The target is a DUF6894 domain-containing protein from Pseudomonadota: MPRYFFNVRHRPGPAGLAEDREGDELVDVAAAREHALSEAKAVIARDDRPATIRDWMDCSFEITDGDGQLVLTVPFSDTVQEQDED

The starting binder is a nanobody, numbered sequentially along the chain shown: QWQLVESGGGLVQAGGSLRLSCTASGFTDPILYMGWYRQTAGNEREWVAFINTRLVADYADSVEGRFTISRDNAKNTVYLQMNSLKPEDTAVYYCAALVDNVGTPRLILYWGQGTPVTVSS

The two are predicted to dock like this:
Amino acid sequence: MPRYFFNVRHRPGPAGLAEDREGDELVDVAAAREHALSEAKAVIARDDRPATIRDWMDCSFEITDGDGQLVLTVPFSDTVQEQDED
Amino acid sequence: QWQLVESGGGLVQAGGSLRLSCTASGFTDPILYMGWYRQTAGNEREWVAFINTRLVADYADSVEGRFTISRDNAKNTVYLQMNSLKPEDTAVYYCAALVDNVGTPRLILYWGQGTPVTVSS
């Protein structure tokens, strides 16, 4: 299975990227997207995290493959849905 | 059926104080954060403050030092103490709850109906 790396973009530039050095083996890019959404939810849901949801909403996963190529960007905000009024 | 019920809004002079409250009820999934957003006409809602179940709070830069959020977990109630109010704090204030949509990779952000706050110069 391909290996994907779930790097966290906090800010522009190299200092604003927290690299995932371990990665995860997943069947395809669609599976990588679902994994990123679950990880973003877990990050936001941790009880010991700062309460600043806006900072997390500006973060994204920059997902790279084994060759270091960017294959997908998943904003953390994609995990949050607003309640529809209807 | 879920509810978020806000109260405490009103008209106040610049430099004054108001205390908002919001009670959450009817949620079957865990409420991870409660807090406040605000909105002025023609603009997007702006985050003000959130507090988690361990009472860890954070604030937007524009209100830090003037506003204090607190939470009573037993009552599912969040409070916003707004001190040193300025005319630019005039907005409709919305209680918000960020809820774990259990069994999915999603969170749901719920909104109350809003309580108007007017700060006169």
């Amino acid at each position: 299975m391909p290996r994907y790396f779930f790097n966290v973009r906090h800010r522009p530039g190299p200092a604003g990227l927290a690299e995932d050095r371990e990665g995860d083996e997943l069947v395809d890019v669609a599976a990588a997207r679902e994994h990123a959404l679950s990880e973003a939810k877990a990050v936001i849901a941790r009880d010991d995290r700062p309460a600043t949801i806006r900072d997390w909403m500006d973060c994204s996963f920059e997902i790279t493959d084994g060759d270091g190529q960017l294959v997908l960007t998943v904003p953390f905000s994609d995990t949050v849905q607003e309640q529809d009024e209807d | 059926q879920w509810q978020l019920v806000e109260s405490g809004g009103g008209l106040v002079q610049a430099g004054g104080s108001l205390r908002l409250s919001c009670t959450a009820s009817g949620f079957t999934d865990p409420i991870l954060y409660m807090g406040w957003y605000r909105q002025t006409a023609g603009n997007e809602r702006e985050w003000v403050a959130f507090i988690n179940t361990r009472l860890v709070a954070d604030y937007a830069d524009s209100v830090e030092g003037r506003f204090t959020i607190s939470r009573d977990n037993a009552k599912n109630t969040v409070y916003l103490q707004m001190n040193s109010l300025k005319p630019e704090d005039t907005a409709v204030y919305y209680c918000a709850a960020l809820v774990d949509n259990v069994g999915t990779p999603r969170l749901i952000l719920y909104w109350g109906q809003g309580t108007p706050v007017t700060v006169s110069s």

The site includes the target's helical residues L37, K41, I44 and A45, a stretch from D47 to R54, and a segment running from T79 through a short strand to D84. All structures and binding effects described here are computed, and none has been measured. Each variant is built on the running best and compared with it.

Y33L+N52W+D58Y replaces a tyrosine hydrogen-bonded to the backbone of target I44, an asparagine grazing D47 and an aspartate bonded to T52. The modelled interaction gets weaker. Binder L33 now rests on I53, W52 on I44 and A45, and Y58 on T52 and R54. The lost hydrogen bonds may outweigh this packing, but the changes cannot be separated.

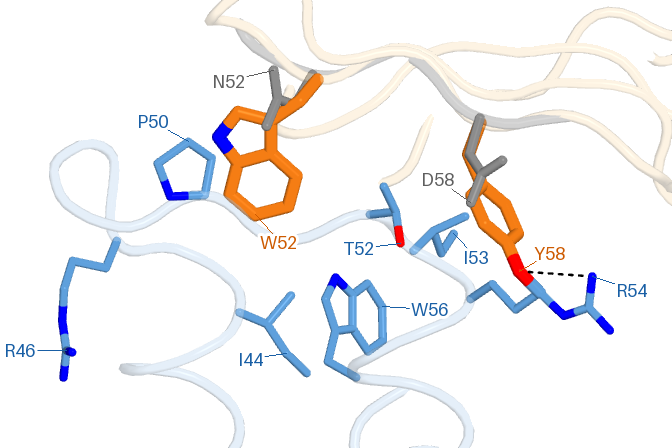
D58Y and N52W near target I44, T52 and R54, with the old binder overlaid on the new pose, old side chains gray, new ones orange and target residues blue. Here and below, any dashes link polar atoms that lie close in one sampled model; the text follows the consensus of the predictions, so the two can differ.

L32I+L107D alters a CDR1 leucine touching target A45 and a CDR3 leucine lying against K41, I44 and V80. The predicted loss is large, and the binder has no reliable placement. Burying a carboxylate against that largely nonpolar surface is the likely cost.

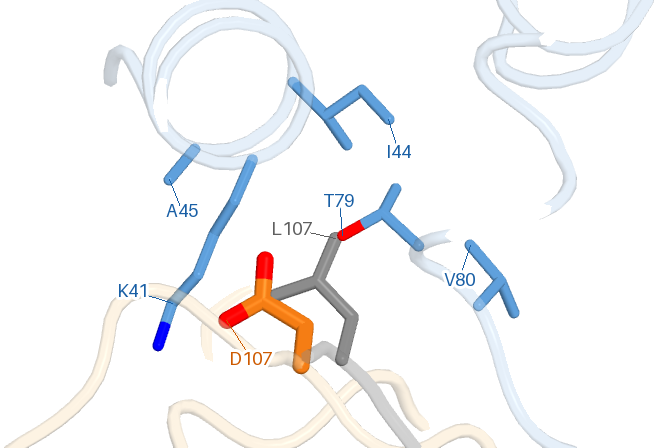
L107D, overlaid on the earlier pose, beside target K41, I44 and V80.

In D29N+R106Y, binder D29 has no stable contact, while R106 lies on target T79 and Q81, near the positive R33. This pair is predicted to improve binding and becomes the running best. Y106 keeps that packing and adds L37, while N29 stays uninvolved. Relief of charge repulsion plausibly helps, though neither change is tested alone.

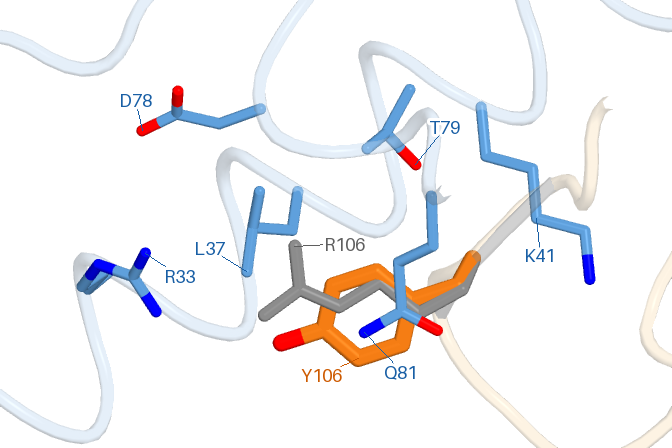
R106Y among target R33, L37, T79 and Q81.

Y33W+L98F+Y110Q changes residues that now touch target I53, V80 and Q83, respectively. Predicted binding is about the same, so the running best stays. W33 adds T52 and F98 adds I53, while Q110 only brushes Q83, so gains and losses may cancel.

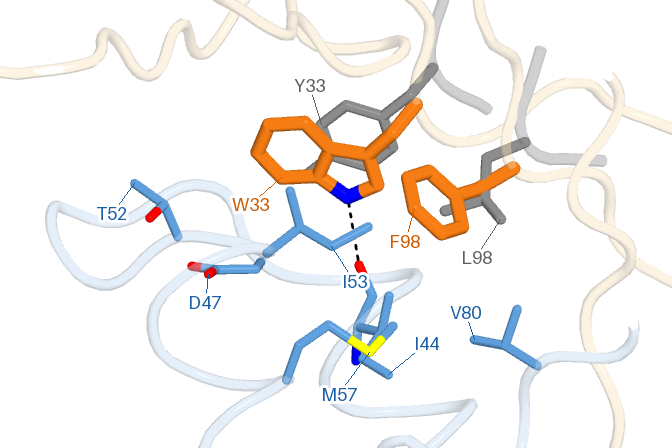
Y33W and L98F with target T52, I53 and V80.

F50W+R54K+L109D involves binder F50, which has no stable contact, R54, which grazes target D48, and L109, whose backbone pairs with Q81 and Q83. The predicted effect is strongly negative, with no dependable pose. A charge at 109 near target V80 and E82 could be responsible, as could the extra bulk at 50.

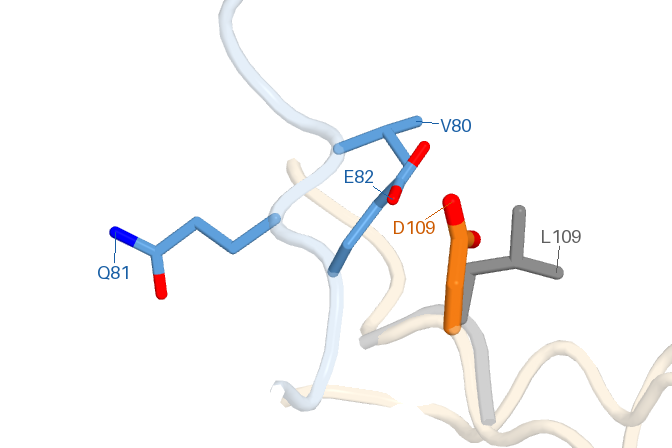
L109D, overlaid on the earlier pose, beside target V80, Q81 and E82.

T53N swaps a CDR2 residue with no lasting target contact. The modelled interaction is essentially unchanged, and the change is not kept. Asparagine finds no partner either, which probably explains the indifference.

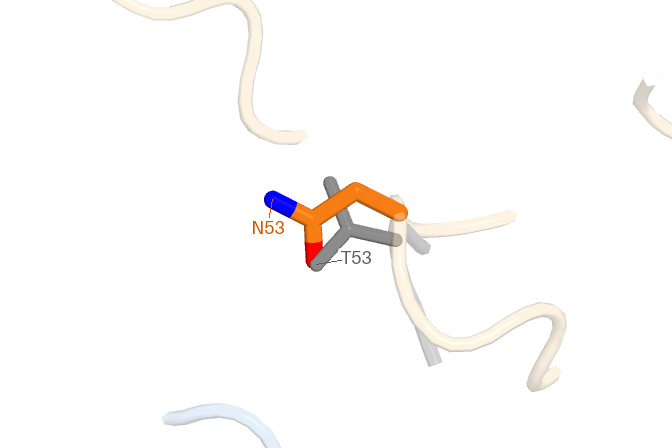
T53N, with no target residue close enough to draw.

L107G removes the side chain lying against target K41, I44 and V80. It is predicted to impair binding. Glycine retains the backbone hydrogen bonds to T79 and Q81 but loses the packing, and neighbouring Y106 loses its backbone bond to K41. This single change suggests that the side chain at 107 contributes beyond the backbone pairing.

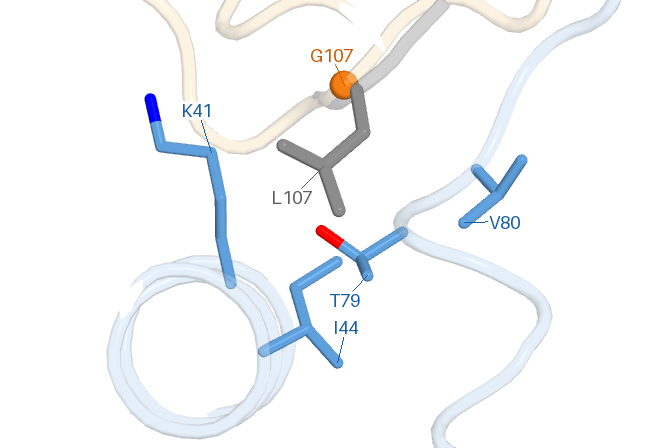
L107G facing target K41, I44, T79 and V80.

V56T+D100E+L107F changes that same leucine, a valine on target P50 and an aspartate salt-bridged to K41. The result is a predicted gain, and all three are carried forward. F107 covers K41, I44, A45 and T79 with its backbone bonds intact, E100 adds packing to the salt bridge, and T56 leaves P50. The broader ring and the longer acid may both fit better around K41.

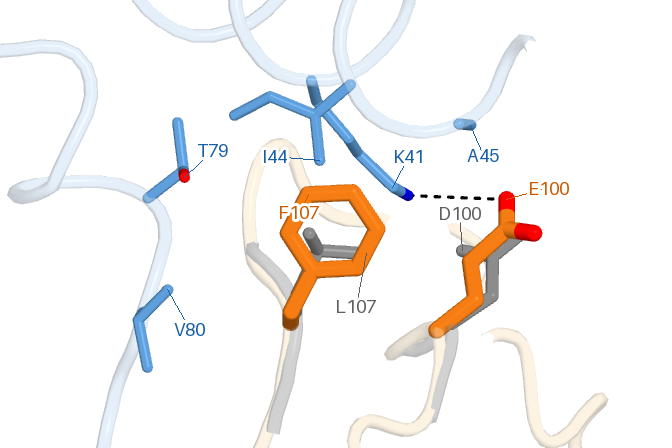
L107F and D100E with target K41, I44, A45 and T79.

T104R+F107Q replaces that ring and a threonine whose backbone bonds to target K41. The modelled interaction gets much weaker, and the binder cannot be placed with confidence. Glutamine probably suits the nonpolar patch poorly, and arginine may repel K41.

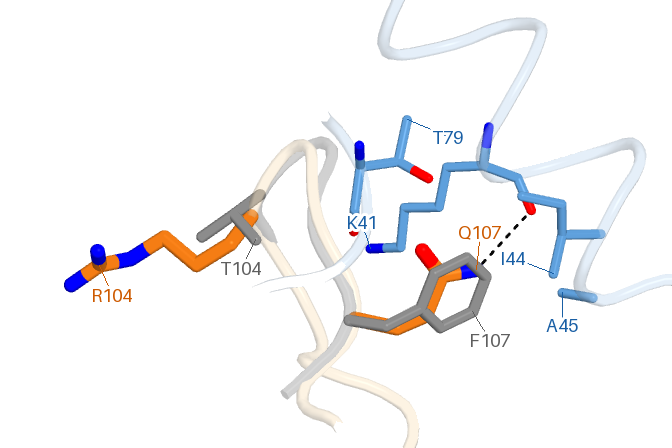
F107Q and T104R near target K41, I44, A45 and T79.

Y59L+T104N+F107E alters the same CDR3 pair plus Y59, whose backbone bonds to target R54. A large predicted loss follows, leaving no trustworthy contacts to inspect. As with aspartate, an acid at 107 would have to shed water to occupy a hydrophobic spot.

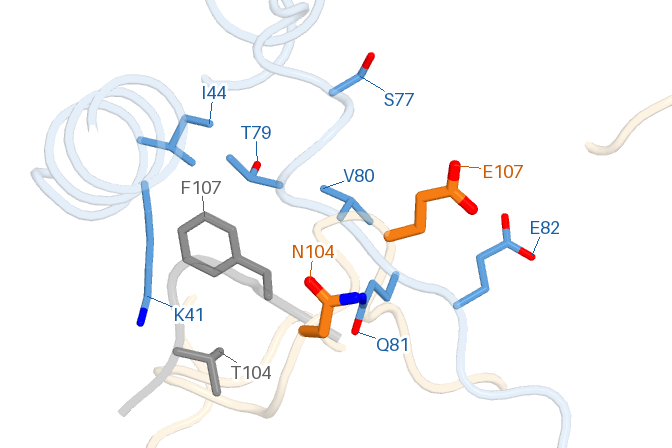
F107E and T104N, overlaid on the earlier pose, near target K41, I44 and V80.

Y59D+Y106L exchanges the tyrosine bonded to target R54 and the one lying on L37, T79 and Q81. The predicted effect is neutral, and neither is kept. D59 loses its contact and L106 loses L37, while binder N52 and T56 pick up D48 and R49. Unless those contacts mask a cost, position 106 may not need a ring.

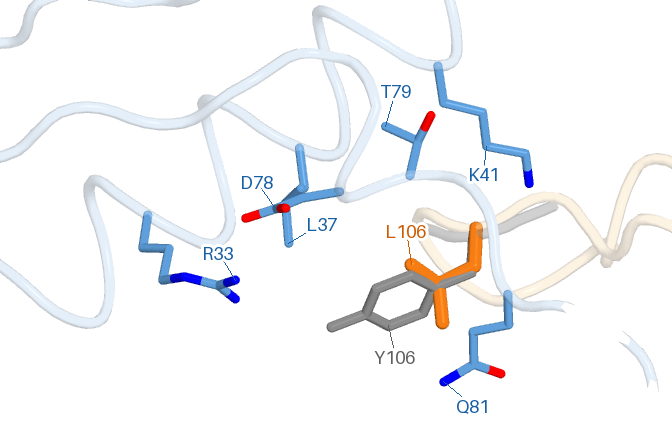
Y106L among target R33, L37, T79 and Q81.

Y33I changes a CDR1 residue resting on target I53. The modelled interaction gets much stronger, making this the running best. I33 touches both P50 and I53. Elsewhere, binder W47 reaches P50, N52 hydrogen-bonds to D48, and R45 forms a salt bridge with E82. The compact side chain seems to let the surrounding surfaces settle together.

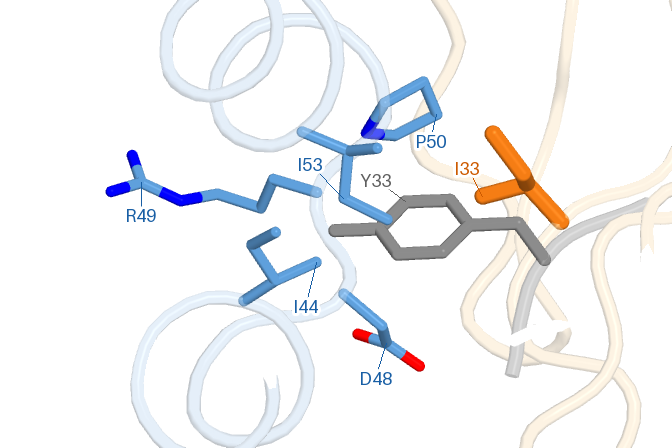
Y33I beside target D48, P50 and I53.

I33W+F107M replaces the isoleucine on target P50 and I53 and the ring on K41, I44, A45 and T79. It is predicted to impair binding severely. W33 keeps I53 and bonds to the I44 backbone but gives up P50, while M107 no longer packs against A45 or T79. Hydrophobicity alone is apparently insufficient, with shape mattering at one or both positions.

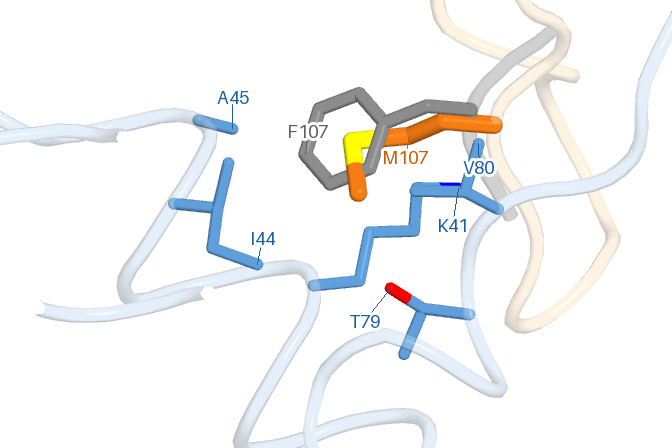
F107M against target K41, I44, A45 and T79.

In I51W+D58W+Y106W, binder I51 skims target P50, D58 touches P50 and A51 and salt-bridges R54, and Y106 lies on L37, T79 and Q81. The predicted effect is sharply negative, and no convincing pose emerges. Crowding by the tryptophans and removal of the salt bridge are both plausible causes.

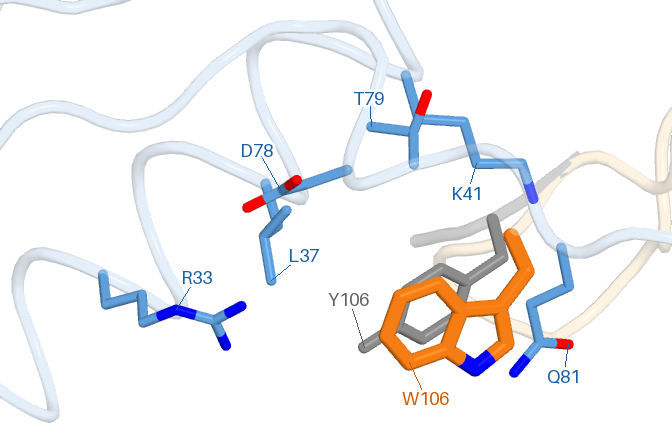
Y106W near target R33, L37, T79 and Q81.

N52L replaces an asparagine that touches target P50 and hydrogen-bonds to both the side chain and backbone of D48. This brings a predicted loss. Leucine contacts D48, P50 and I53 but cannot make those bonds, and binder L32 and I33 lose packing. A small polar group appears better suited to this loop.

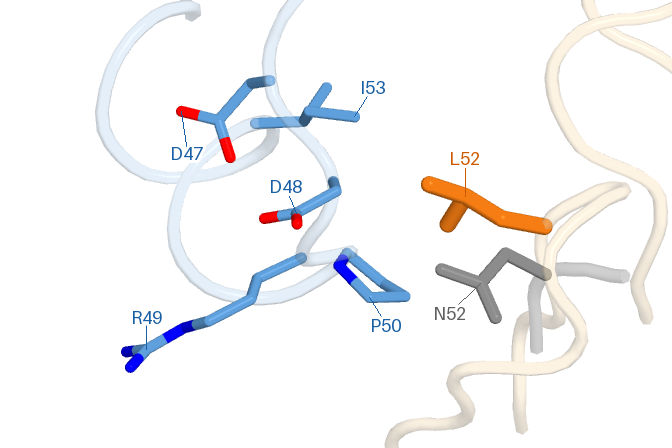
N52L beside target D48, P50 and I53.

L32W+L109Y enlarges a leucine on target D48 and I53 and another whose backbone pairs with Q81 and Q83. The modelled interaction weakens. W32 adds I44 and A45, and Y109 adds V80, but binder I33 and W47 leave P50 and the R45 bridge to E82 disappears. The added bulk may shift the binder away from more useful contacts.

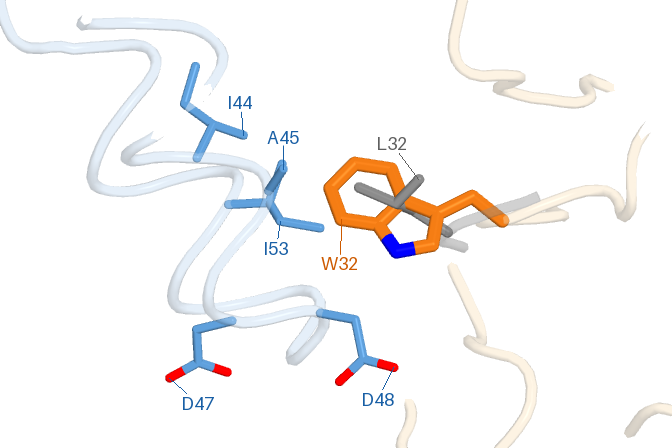
L32W among target I44, A45, D48 and I53.

I33N+F107I+Y110K changes the isoleucine on target P50 and I53, the ring on K41, I44, A45 and T79, and a tyrosine on Q83. The predicted loss is large. N33 only grazes I44 and I107 packs against just K41 and I44, although K110 gains a bond to the D84 backbone. Reduced nonpolar contact at 33 and 107 is the likeliest explanation.

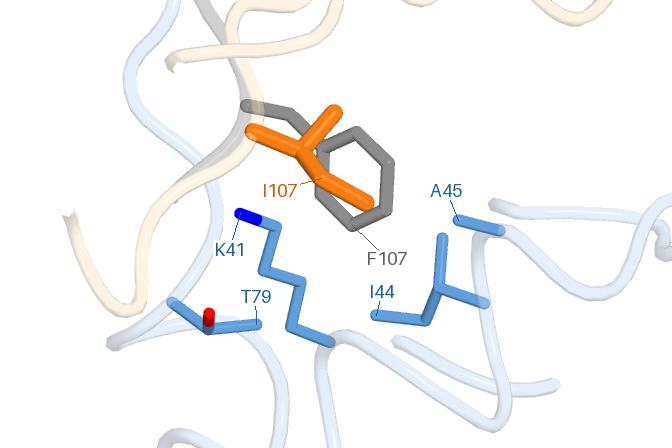
F107I facing target K41, I44, A45 and T79.

The best design overall carries D29N+Y33I+V56T+D100E+R106Y+L107F, has a confidently modelled interface, and is predicted to bind far better than the start: QWQLVESGGGLVQAGGSLRLSCTASGFTNPILIMGWYRQTAGNEREWVAFINTRLTADYADSVEGRFTISRDNAKNTVYLQMNSLKPEDTAVYYCAALVENVGTPYFILYWGQGTPVTVSS

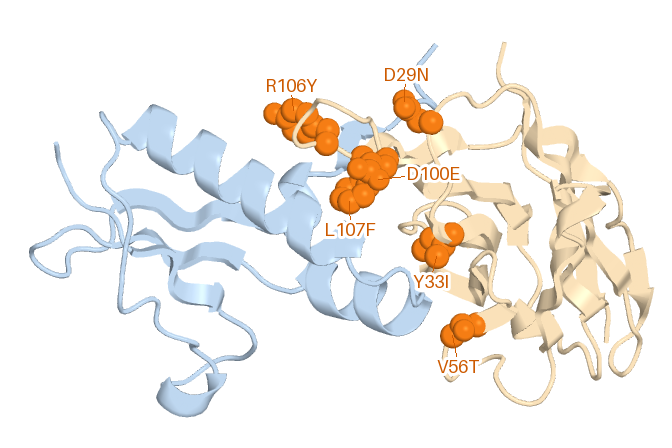
The whole complex, with the target pale blue, the binder pale orange and side chains that differ from the start as orange spheres.

For this target, the predictions favor a CDR3 whose backbone at 107 and 109 pairs with target T79, Q81 and Q83, with a hydrophobic side chain at 107 covering K41, I44 and A45. Phenylalanine fills that role in the best design, though it is never tested alone. Nearby, they favor an acid at binder 100 for target K41 and an uncharged tyrosine or leucine at 106, close to target R33.

On the other side of the interface, the clearest predicted preferences are isoleucine at binder 33 against target P50 and I53, and hydrogen-bonding asparagine at 52 for D48. Salt bridges from binder R45, R54 and D58 to target E82, D48 and R54, respectively, complete the modelled interface. The predictions argue against glycine at 107 and leucine at 52. Less directly, since the evidence comes from combined changes, they also disfavor polar or charged residues at 107, an acid at 109, and added bulk that costs the binder its contact with target P50.